# Shaping a Minibinder for Ribosomal Protein uS10

The target is uS10, a protein of the small ribosomal subunit, here from Halobacteriaceae. Its binding site is made of strands and neighbouring loops, and offers aromatic and aliphatic side chains, exposed backbone and several charges.

Target sequence: MTTVLHLTLKSGDRETLDSVVETIKRTVRRKGTELKGPHSDAPTEYRVPLYKQLDGDSTARYDDWQYTVYQRRFELRGREEVGRQVLEWDYPESVRVEATVDRT

The starting design is a helical minibinder of 90 residues: SEAERERRRNNYMFMFMNTLRTVAEERGVDGNPPPSPELKERLRALWRKLPSPEGREVFIAMLRGLIAQVEDDEQRAILEELLAELEAAQ

Predicted structure:
């Protein structure tokens, strides 16, 4: 029975994201777990309307700001203990972690 | 430098939107979560972690944008209370 952990990491901070990615790679490889990735997806751009004040004038706002989200994906195959440890890490506030687990 | 400031702003905007997304997912809601005492507390917690006046400026702008989108008076008041609290504390 093989467990596959699919990790997706997202951040607006590319440097911090890549540092976390390197930590995952180093740790998982040291523990001997099969690792696929990181796969770097194309960045996604979002738009956010911003307002200057709220005194009932909806036309009083800043220009829309845009922000970019960077994404990296991994697959960890086999040892469930290693996958669980990675999921329990205390990630920086700027890094969002999403995970799904499949069994084969 | 100006490029470094833009990168930090990018991250601050992401962090704000990620907080909204997390609350929305917990409630099974598409889009922005309806304001609640829980959302207010989560946003306050994020505010305390911002390291600079620049990050706090971005936070205030994002909070104002969210408030402007809320149609329900009671829900909007929850966030307006937060905004007033934070602006008074600066």
């Amino acid at each position: 029975m093989t467990t596959v952990l699919h990790l997706t990491l997202k951040s607006g901070d590319r440097e911090t994201l890549d540092s976390v990615v390197e930590t995952i790679k180093r740790t998982v490889r040291r523990k001997g777990t099969e690792l696929k990735g990181p796969h770097s997806d194309a960045p996604t751009e979002y738009r956010v309307p911003l307002y200057k004040q709220l005194d009932g004038d909806s036309t009083a706002r800043y220009d829309d700001w845009q922000y970019t989200v960077y994404q990296r994906r991994f697959e960890l195959r086999g040892r469930e203990e290693v996958g669980r440890q990675v999921l329990e890490w205390d990630y920086p506030e700027s890094v969002r972690v999403e995970a799904t687990v499949d069994r084969t | 430098s100006e490029a470094e400031r833009e990168r930090r702003r990018n991250n601050y905007m992401f962090m704000f939107m990620n907080t909204l997304r997390t609350v929305a997912e917990e409630r099974g809601v598409d889009g922005n979560p309806p304001p609640s005492p829980e959302l207010k507390e989560r946003l306050r917690a994020l505010w305390r972690k911002l390291p600079s006046p620049e990050g706090r400026e971005v936070f205030i702008a994002m909070l104002r944008g969210l408030i402007a989108q809320v149609e329900d008076d009671e829900q909007r008041a929850i966030l307006e209370e937060l905004l007033a609290e934070l602006e008074a504390a600066q």

Binder helix 1 lies across target G12, Y67 and R96, helix 2 reaches target E93, and helix 3 covers target V48, Y51 and W65. Every structure and outcome here is computed, and nothing rests on a binding measurement. Each variant is built on the current lead, the best design up to that point.

## 1. N11Q and R21Q

Q: On binder helix 1, N11 rests against target G12 and D13, and R21 against target R96. What happens when both become glutamine?

A: The modelled interface deteriorates, and the starting design remains the current lead. Q11 trades target G12 for S94, which binder M15 stops touching, while Q21 still meets target R96. The longer amide may displace a useful methionine contact, but either mutation could be responsible.

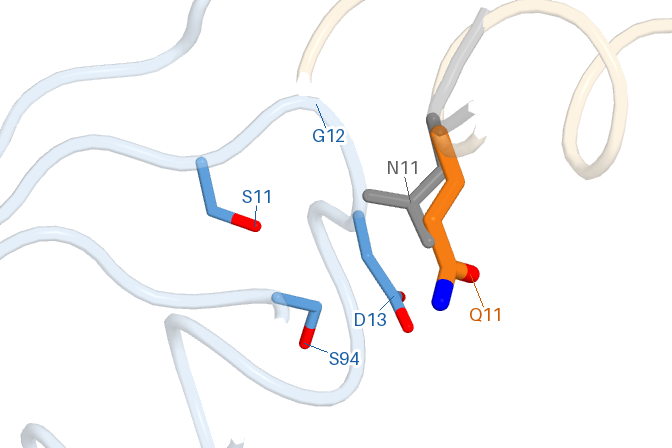
N11Q beside target S11, G12, D13 and S94, with the old side chain gray, the new one orange and target residues blue. In every panel, a dashed line is a polar contact in that particular model; the text follows the consensus of the predictions, so the two can differ.

## 2. N10T and F14M

Q: Binder N10 hydrogen-bonds to the backbone of target G12 and T68. One helical turn along, F14 nestles among target K10, S11, G12, Y67 and V69. Can threonine and methionine stand in?

A: The pair is predicted to be severely damaging and is dropped. No reliable bound arrangement emerges, so new contacts cannot be described. Threonine may fall short of the backbone, and methionine may poorly replace a flat ring.

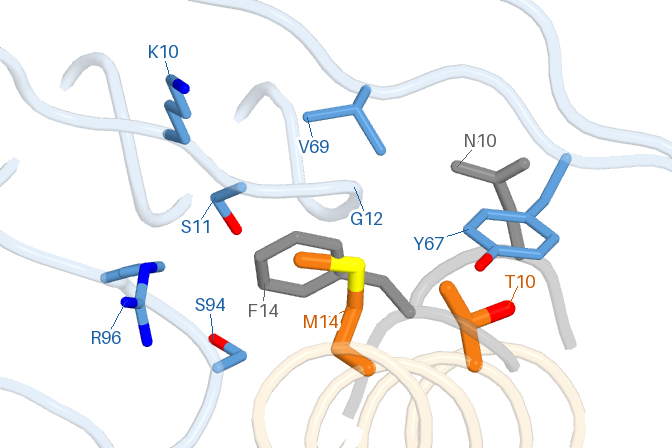
F14M and N10T with target K10, S11, G12, Y67, V69, S94 and R96.

## 3. E74D

Q: E74, on binder helix 4, has no lasting contact with the target. Does shortening it to aspartate matter?

A: The mutation is predicted to be tolerated, without a gain, and is not kept. D74 also stays clear of the target, and retaining the charge probably leaves its surroundings much as they were.

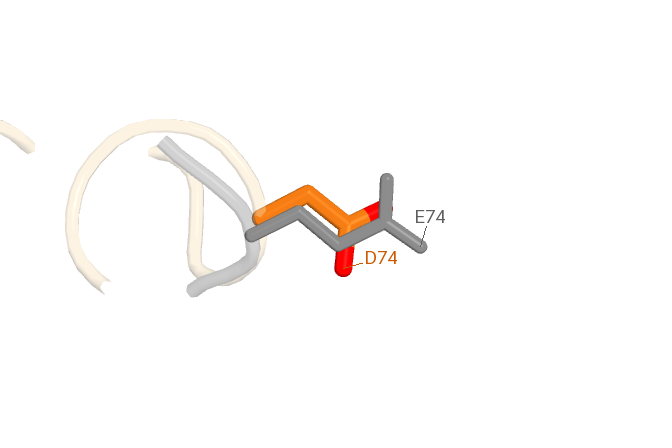
E74D, with no target residue near enough to draw.

## 4. F14Y and M62I

Q: Binder F14 sits against target K10, S11, G12, Y67 and V69, while M62 on helix 3 touches target V48. What do an added hydroxyl and a branched chain bring?

A: Together they are predicted to be damaging, so neither stays. Y14 loses target K10. I62 adds target L50, but binder I67 lets go of target L54. The hydroxyl may fit poorly, or the branching may shift helix 3.

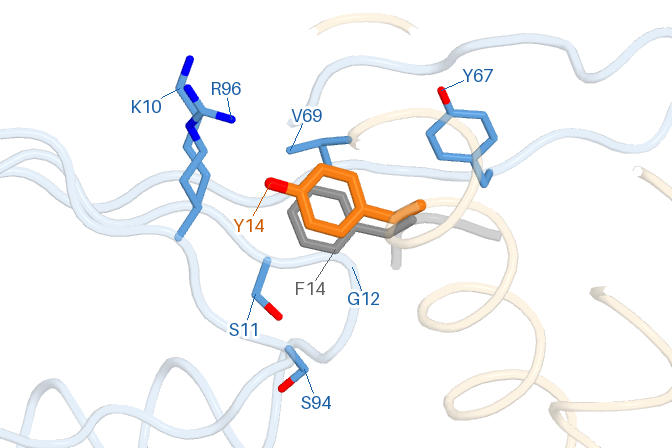
F14Y among target K10, S11, G12, Y67, V69, S94 and R96.

## 5. G65S

Q: G65, on binder helix 3, only grazes target P49 and Y51. How does serine fare there?

A: The modelled interface improves, and this variant becomes the current lead. S65 hydrogen-bonds to the backbone of target P49. A small hydroxyl-bearing side chain seems able to bridge a gap that glycine leaves open.

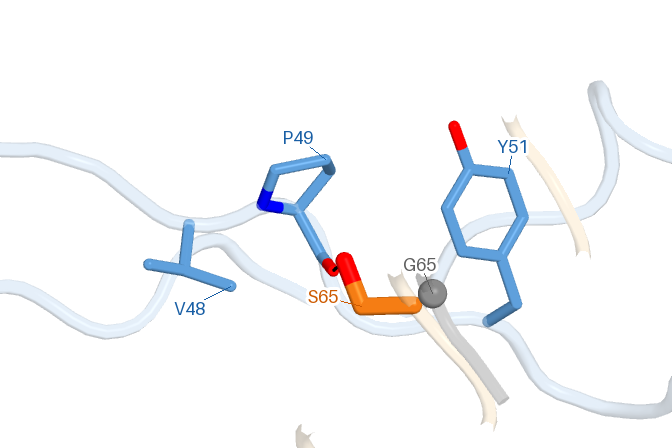
G65S next to target V48, P49 and Y51.

## 6. T19I and S65G

Q: T19, on binder helix 1, makes no consistent target contact, and S65 bonds to the backbone of target P49. What follows from isoleucine at the first and glycine at the second?

A: The combination is predicted to be damaging, and the current lead stands. I19 finds no partner, and G65 merely brushes target Y51. The lost hydrogen bond is the likely cause, given the benefit of G65S alone.

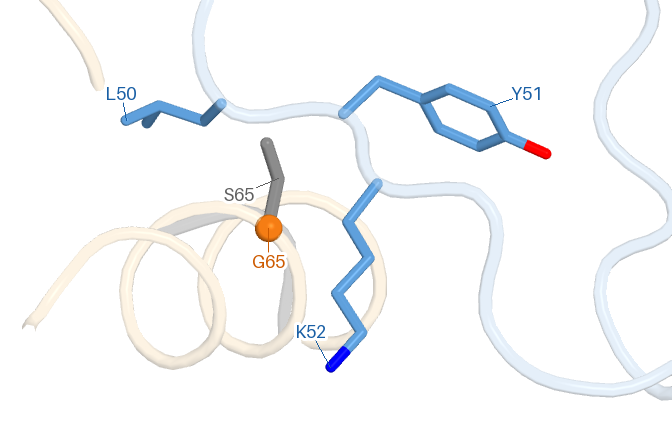
S65G near target L50, Y51 and K52, with the old binder laid onto the new pose.

## 7. R9N and A61V

Q: Binder R9 on helix 1 and A61 on helix 3 both touch target W65. What if they become asparagine and valine?

A: The modelled interface is essentially unchanged, and neither mutation is adopted. V61 holds on to target W65, N9 leaves it, and binder M13 loses target V48. These lost contacts may matter little, or valine may offset them.

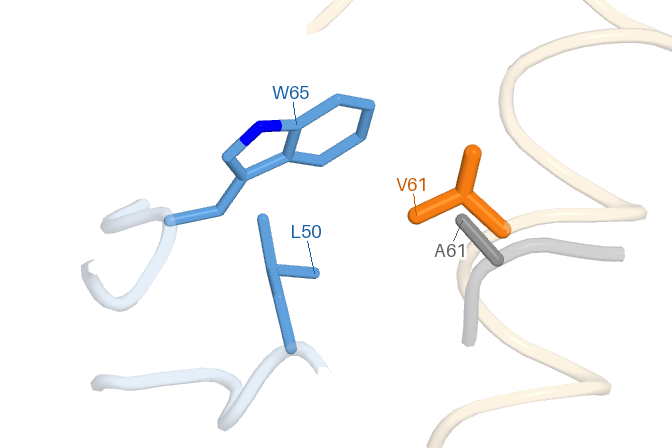
A61V with target L50 and W65.

## 8. F14L

Q: The ring of binder F14 spans target K10, S11, G12, Y67 and V69. Does leucine, also hydrophobic, do the same job?

A: The modelled interface deteriorates sharply, and F14 stays. The variant cannot be placed on the target with confidence. This lone mutation suggests that hydrophobicity is insufficient here, and that the site needs the size and flat face of phenylalanine.

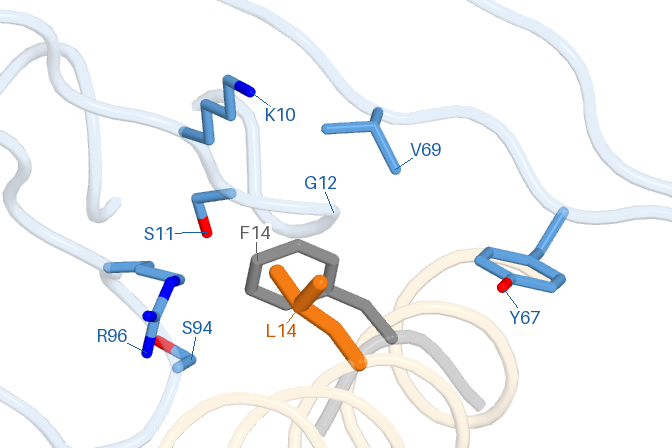
F14L amid target K10, S11, G12, Y67, V69, S94 and R96.

## 9. S65R

Q: Binder S65 hydrogen-bonds to the backbone of target P49. What does a long, positively charged arginine do in its place?

A: It is predicted to be damaging, so serine is retained. R65 lies against target V48, Y51 and W65 but lacks the backbone bond. Binder R9 also loses target W65, and binder M13 loses target V48. The broader contact apparently fails to repay these losses.

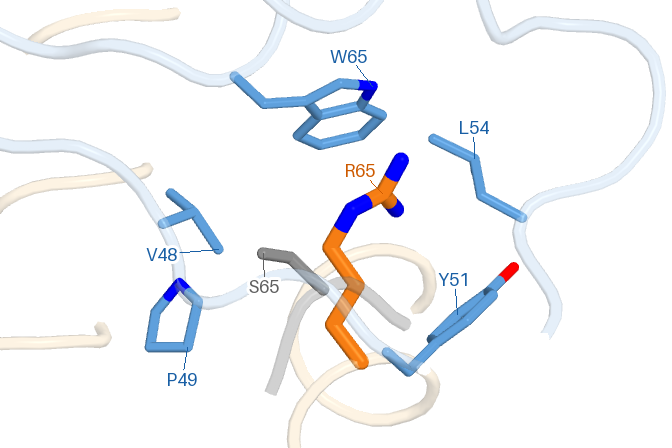
S65R with target V48, P49, Y51, L54 and W65.

## 10. N10Q and M13Q

Q: On binder helix 1, N10 bonds to the backbone of target G12 and T68, and M13 contacts target V48, W65, Q66 and Y67. How do two glutamines compare?

A: They are predicted to be highly damaging and are discarded. No dependable model of the complex results. An extra methylene may misalign the amide at position 10, and a polar group at 13 may suit its largely hydrophobic surroundings badly. The two effects cannot be separated.

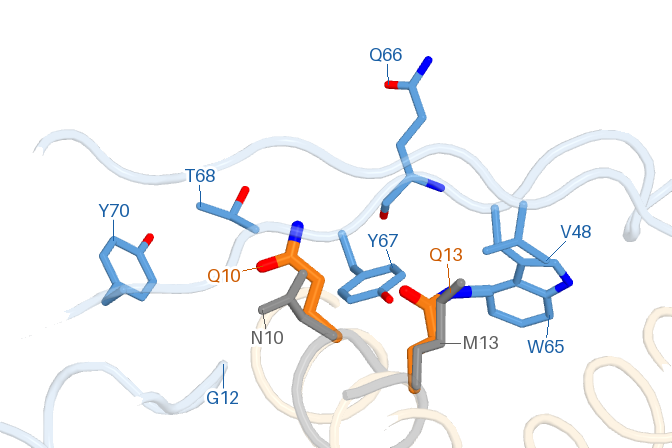
N10Q and M13Q with target G12, V48, W65, Q66, Y67, T68 and Y70.

## 11. N11D and E25I

Q: Binder N11 touches target G12 and D13. Further along helix 1, E25 forms a salt bridge with target R96 while lying near target E98. What comes of adding a negative charge at 11 and removing one at 25?

A: The modelled interface deteriorates, leaving the current lead in place. D11 puts its charge beside the similarly charged target D13, I25 makes no stable contact, and binder K49 no longer rests against target E93. Both repulsion and the missing salt bridge plausibly contribute.

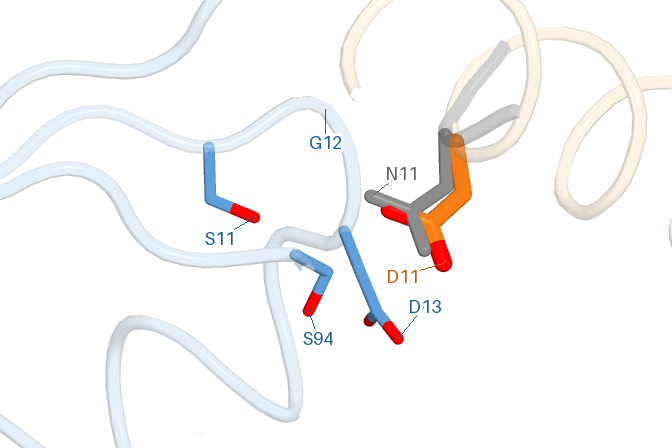
N11D beside target S11, G12, D13 and S94.

## 12. R76N

Q: R76, on binder helix 4, has no regular partner on the target. What is the effect of a neutral asparagine?

A: The modelled interface holds about level, and the mutation is not carried forward. N76 is likewise unengaged, so this charge probably contributes little to recognition.

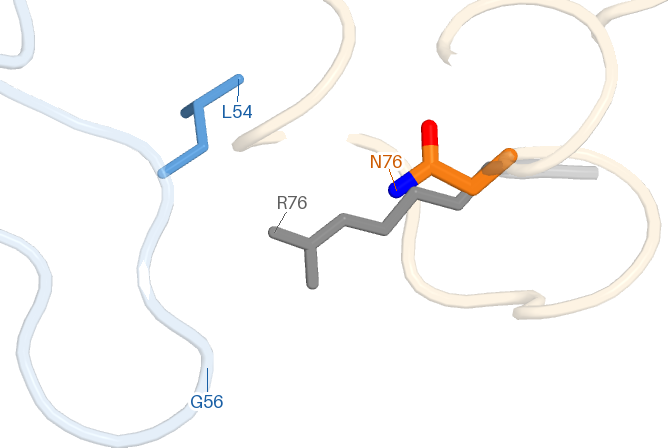
R76N with target L54 and G56.

## 13. T22D and I67V

Q: T22, on binder helix 1, hydrogen-bonds to target R96, and I67 on helix 3 skims target L54. How do aspartate and valine perform?

A: The modelled interface deteriorates greatly, and both are set aside. Yet D22 forms a salt bridge with target R96, V67 settles against target L54, and binder F14 reaches target R96 too. These favorable-looking contacts do not explain the result.

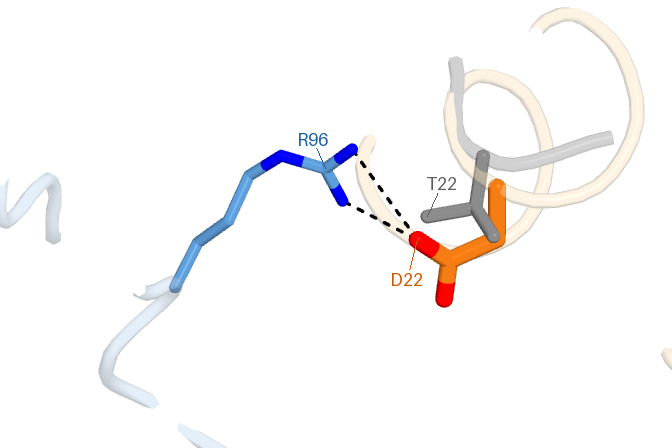
T22D and target R96.

## 14. N11M and A61T

Q: Binder N11 lies against target G12 and D13, and binder A61 against target W65. What do methionine and threonine change?

A: The pair is predicted to be advantageous, and both join S65 in the current lead. M11 touches target D13 and S94, while T61 stays on target W65. Glutamine at 11 reaches the same residues in variant 1, so methionine may help by covering them without burying a polar group. The gain could also come from T61.

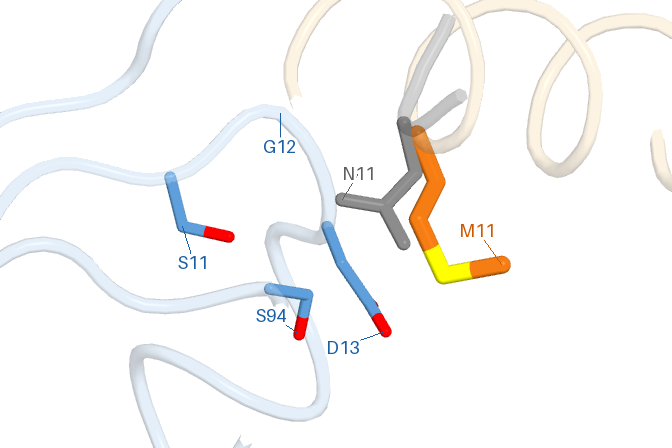
N11M beside target S11, G12, D13 and S94.

## 15. R21M and S65V

Q: Binder R21 sits near the positive charges of target K10 and R96, and binder S65 bonds to the backbone of target P49. What if both turn hydrophobic?

A: This is predicted to be strongly damaging, and the current lead is unchanged. M21 leans on target R96. V65 meets target V48 but has no hydroxyl for the backbone bond, and binder A68 loses target Y51. Disruption on helix 3 may outweigh any relief of repulsion, though R21M could carry its own cost.

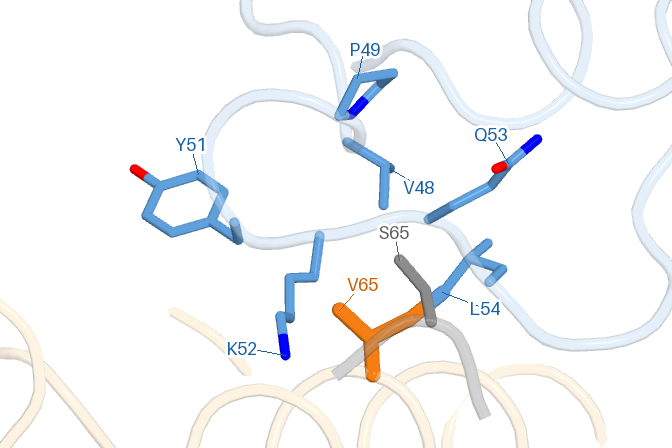
S65V with target V48, P49, Y51, K52, Q53 and L54.

## 16. E54D

Q: Binder E54 belongs to helix 3 but has no persistent target contact. Does aspartate make a difference?

A: The swap is predicted to be tolerated but no better, so E54 remains. D54 engages nothing either, as one might expect of a conservative mutation away from the interface.

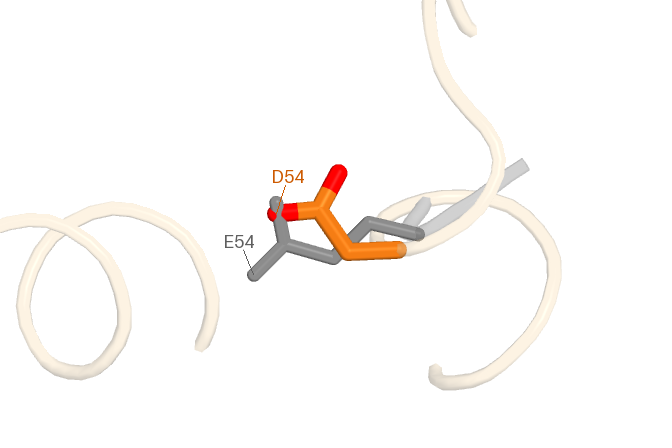
E54D, with no target residue within drawing range.

## 17. N18Y and T61E

Q: N18, on binder helix 1, hydrogen-bonds to target R96, and binder T61 touches target W65. What happens with tyrosine and glutamate?

A: The modelled interface deteriorates steeply, and the variant is dropped. Y18 lies along target R96 and hydrogen-bonds to target E98. E61 remains on target W65, while binder M13 loses target V48 and Q66. Either the bulk of tyrosine or a negative charge against tryptophan could be costly.

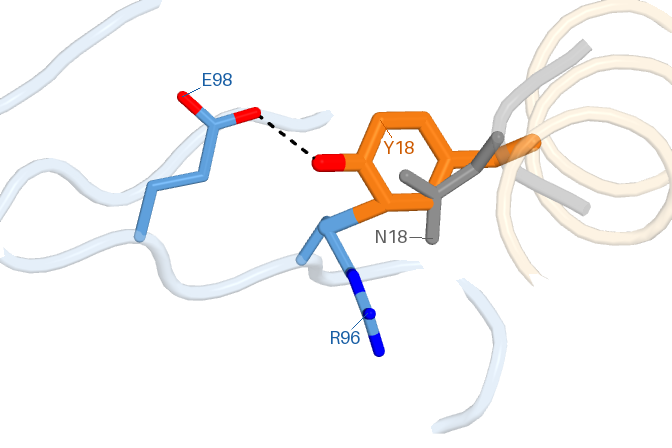
N18Y with target R96 and E98.

## 18. R9Y and N18Y

Q: Binder R9 touches target W65, and binder N18 bonds to target R96. How does N18Y fare when paired with a tyrosine at 9?

A: This pair is predicted to be tolerated, roughly matching the current lead without replacing it. Y9 leaves the target, Y18 again bonds to target E98, and binder T22 loses its bond to target R96. The comparison suggests that T61E is the main liability in variant 17, although neither variant tests N18Y alone.

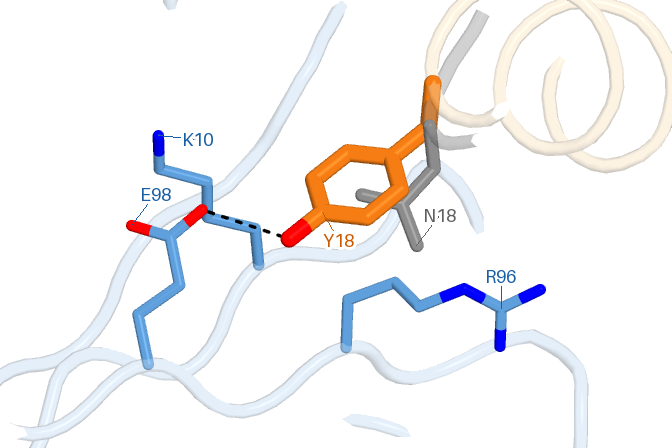
N18Y with target K10, R96 and E98.

## 19. M13I and M62L

Q: Binder M13 contacts target V48, W65, Q66 and Y67, and binder M62 contacts target V48. What results from replacing both with branched side chains?

A: The modelled interface improves, and both mutations are kept. I13 retains target W65 and Y67, L62 moves to target W65, and binder M17 picks up target V48. Binder S65 now touches target L50 and shifts its backbone bond from target P49 to Y51. Less flexible side chains may fit more snugly around the tryptophan, but the credit cannot be divided.

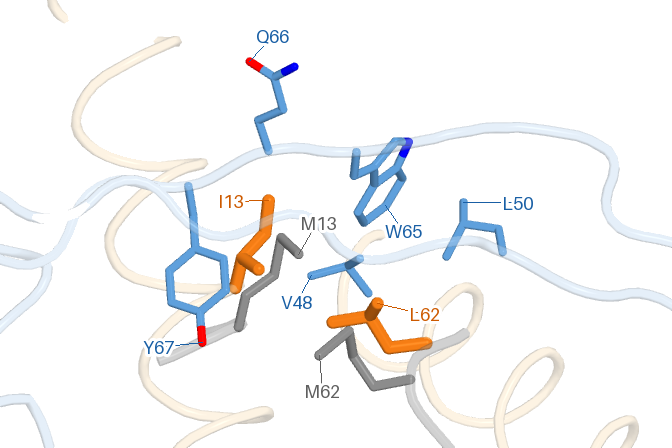
M13I and M62L with target V48, L50, W65, Q66 and Y67.

## What the target wants from a binder

Variant 19 is the best design overall, carrying N11M, M13I, A61T, M62L and G65S. Its interface is modelled with confidence and is predicted to be far better than that of the starting design.

Final sequence: SEAERERRRNMYIFMFMNTLRTVAEERGVDGNPPPSPELKERLRALWRKLPSPEGREVFITLLRSLIAQVEDDEQRAILEELLAELEAAQ

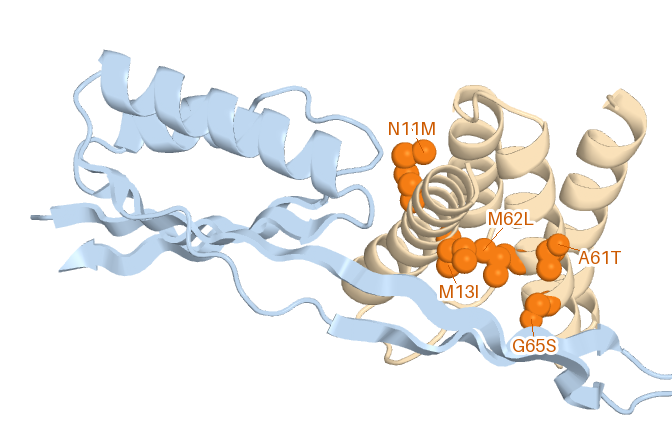
The whole final complex, with the target pale blue, the binder pale orange and side chains that differ from the start as orange spheres.

On binder helix 1, the predictions favor phenylalanine at 14, against target G12, Y67 and V69. They also favor asparagine at 10 for bonding to the target backbone, though that evidence comes from paired mutations. The best design has methionine at 11 and surrounds target R96 with the polar binder residues N18, T22 and E25.

Around target W65, the favored arrangement is uncharged and mostly hydrophobic, with isoleucine at binder position 13, threonine at 61 and leucine at 62. At binder position 65 the preference is for serine, which is small and can hydrogen-bond to the target strand carrying P49 and Y51.

The predictions argue against leucine at binder position 14, and against glycine or arginine at 65. With less certainty, since the mutations come in pairs, they disfavor methionine or tyrosine at 14, glutamine at 13, valine at 65, acidic residues at 11, 22 or 61, and removal of R21 or E25. The mutations tried at binder positions 54, 74 and 76, outside the contact surface, are predicted to make little difference.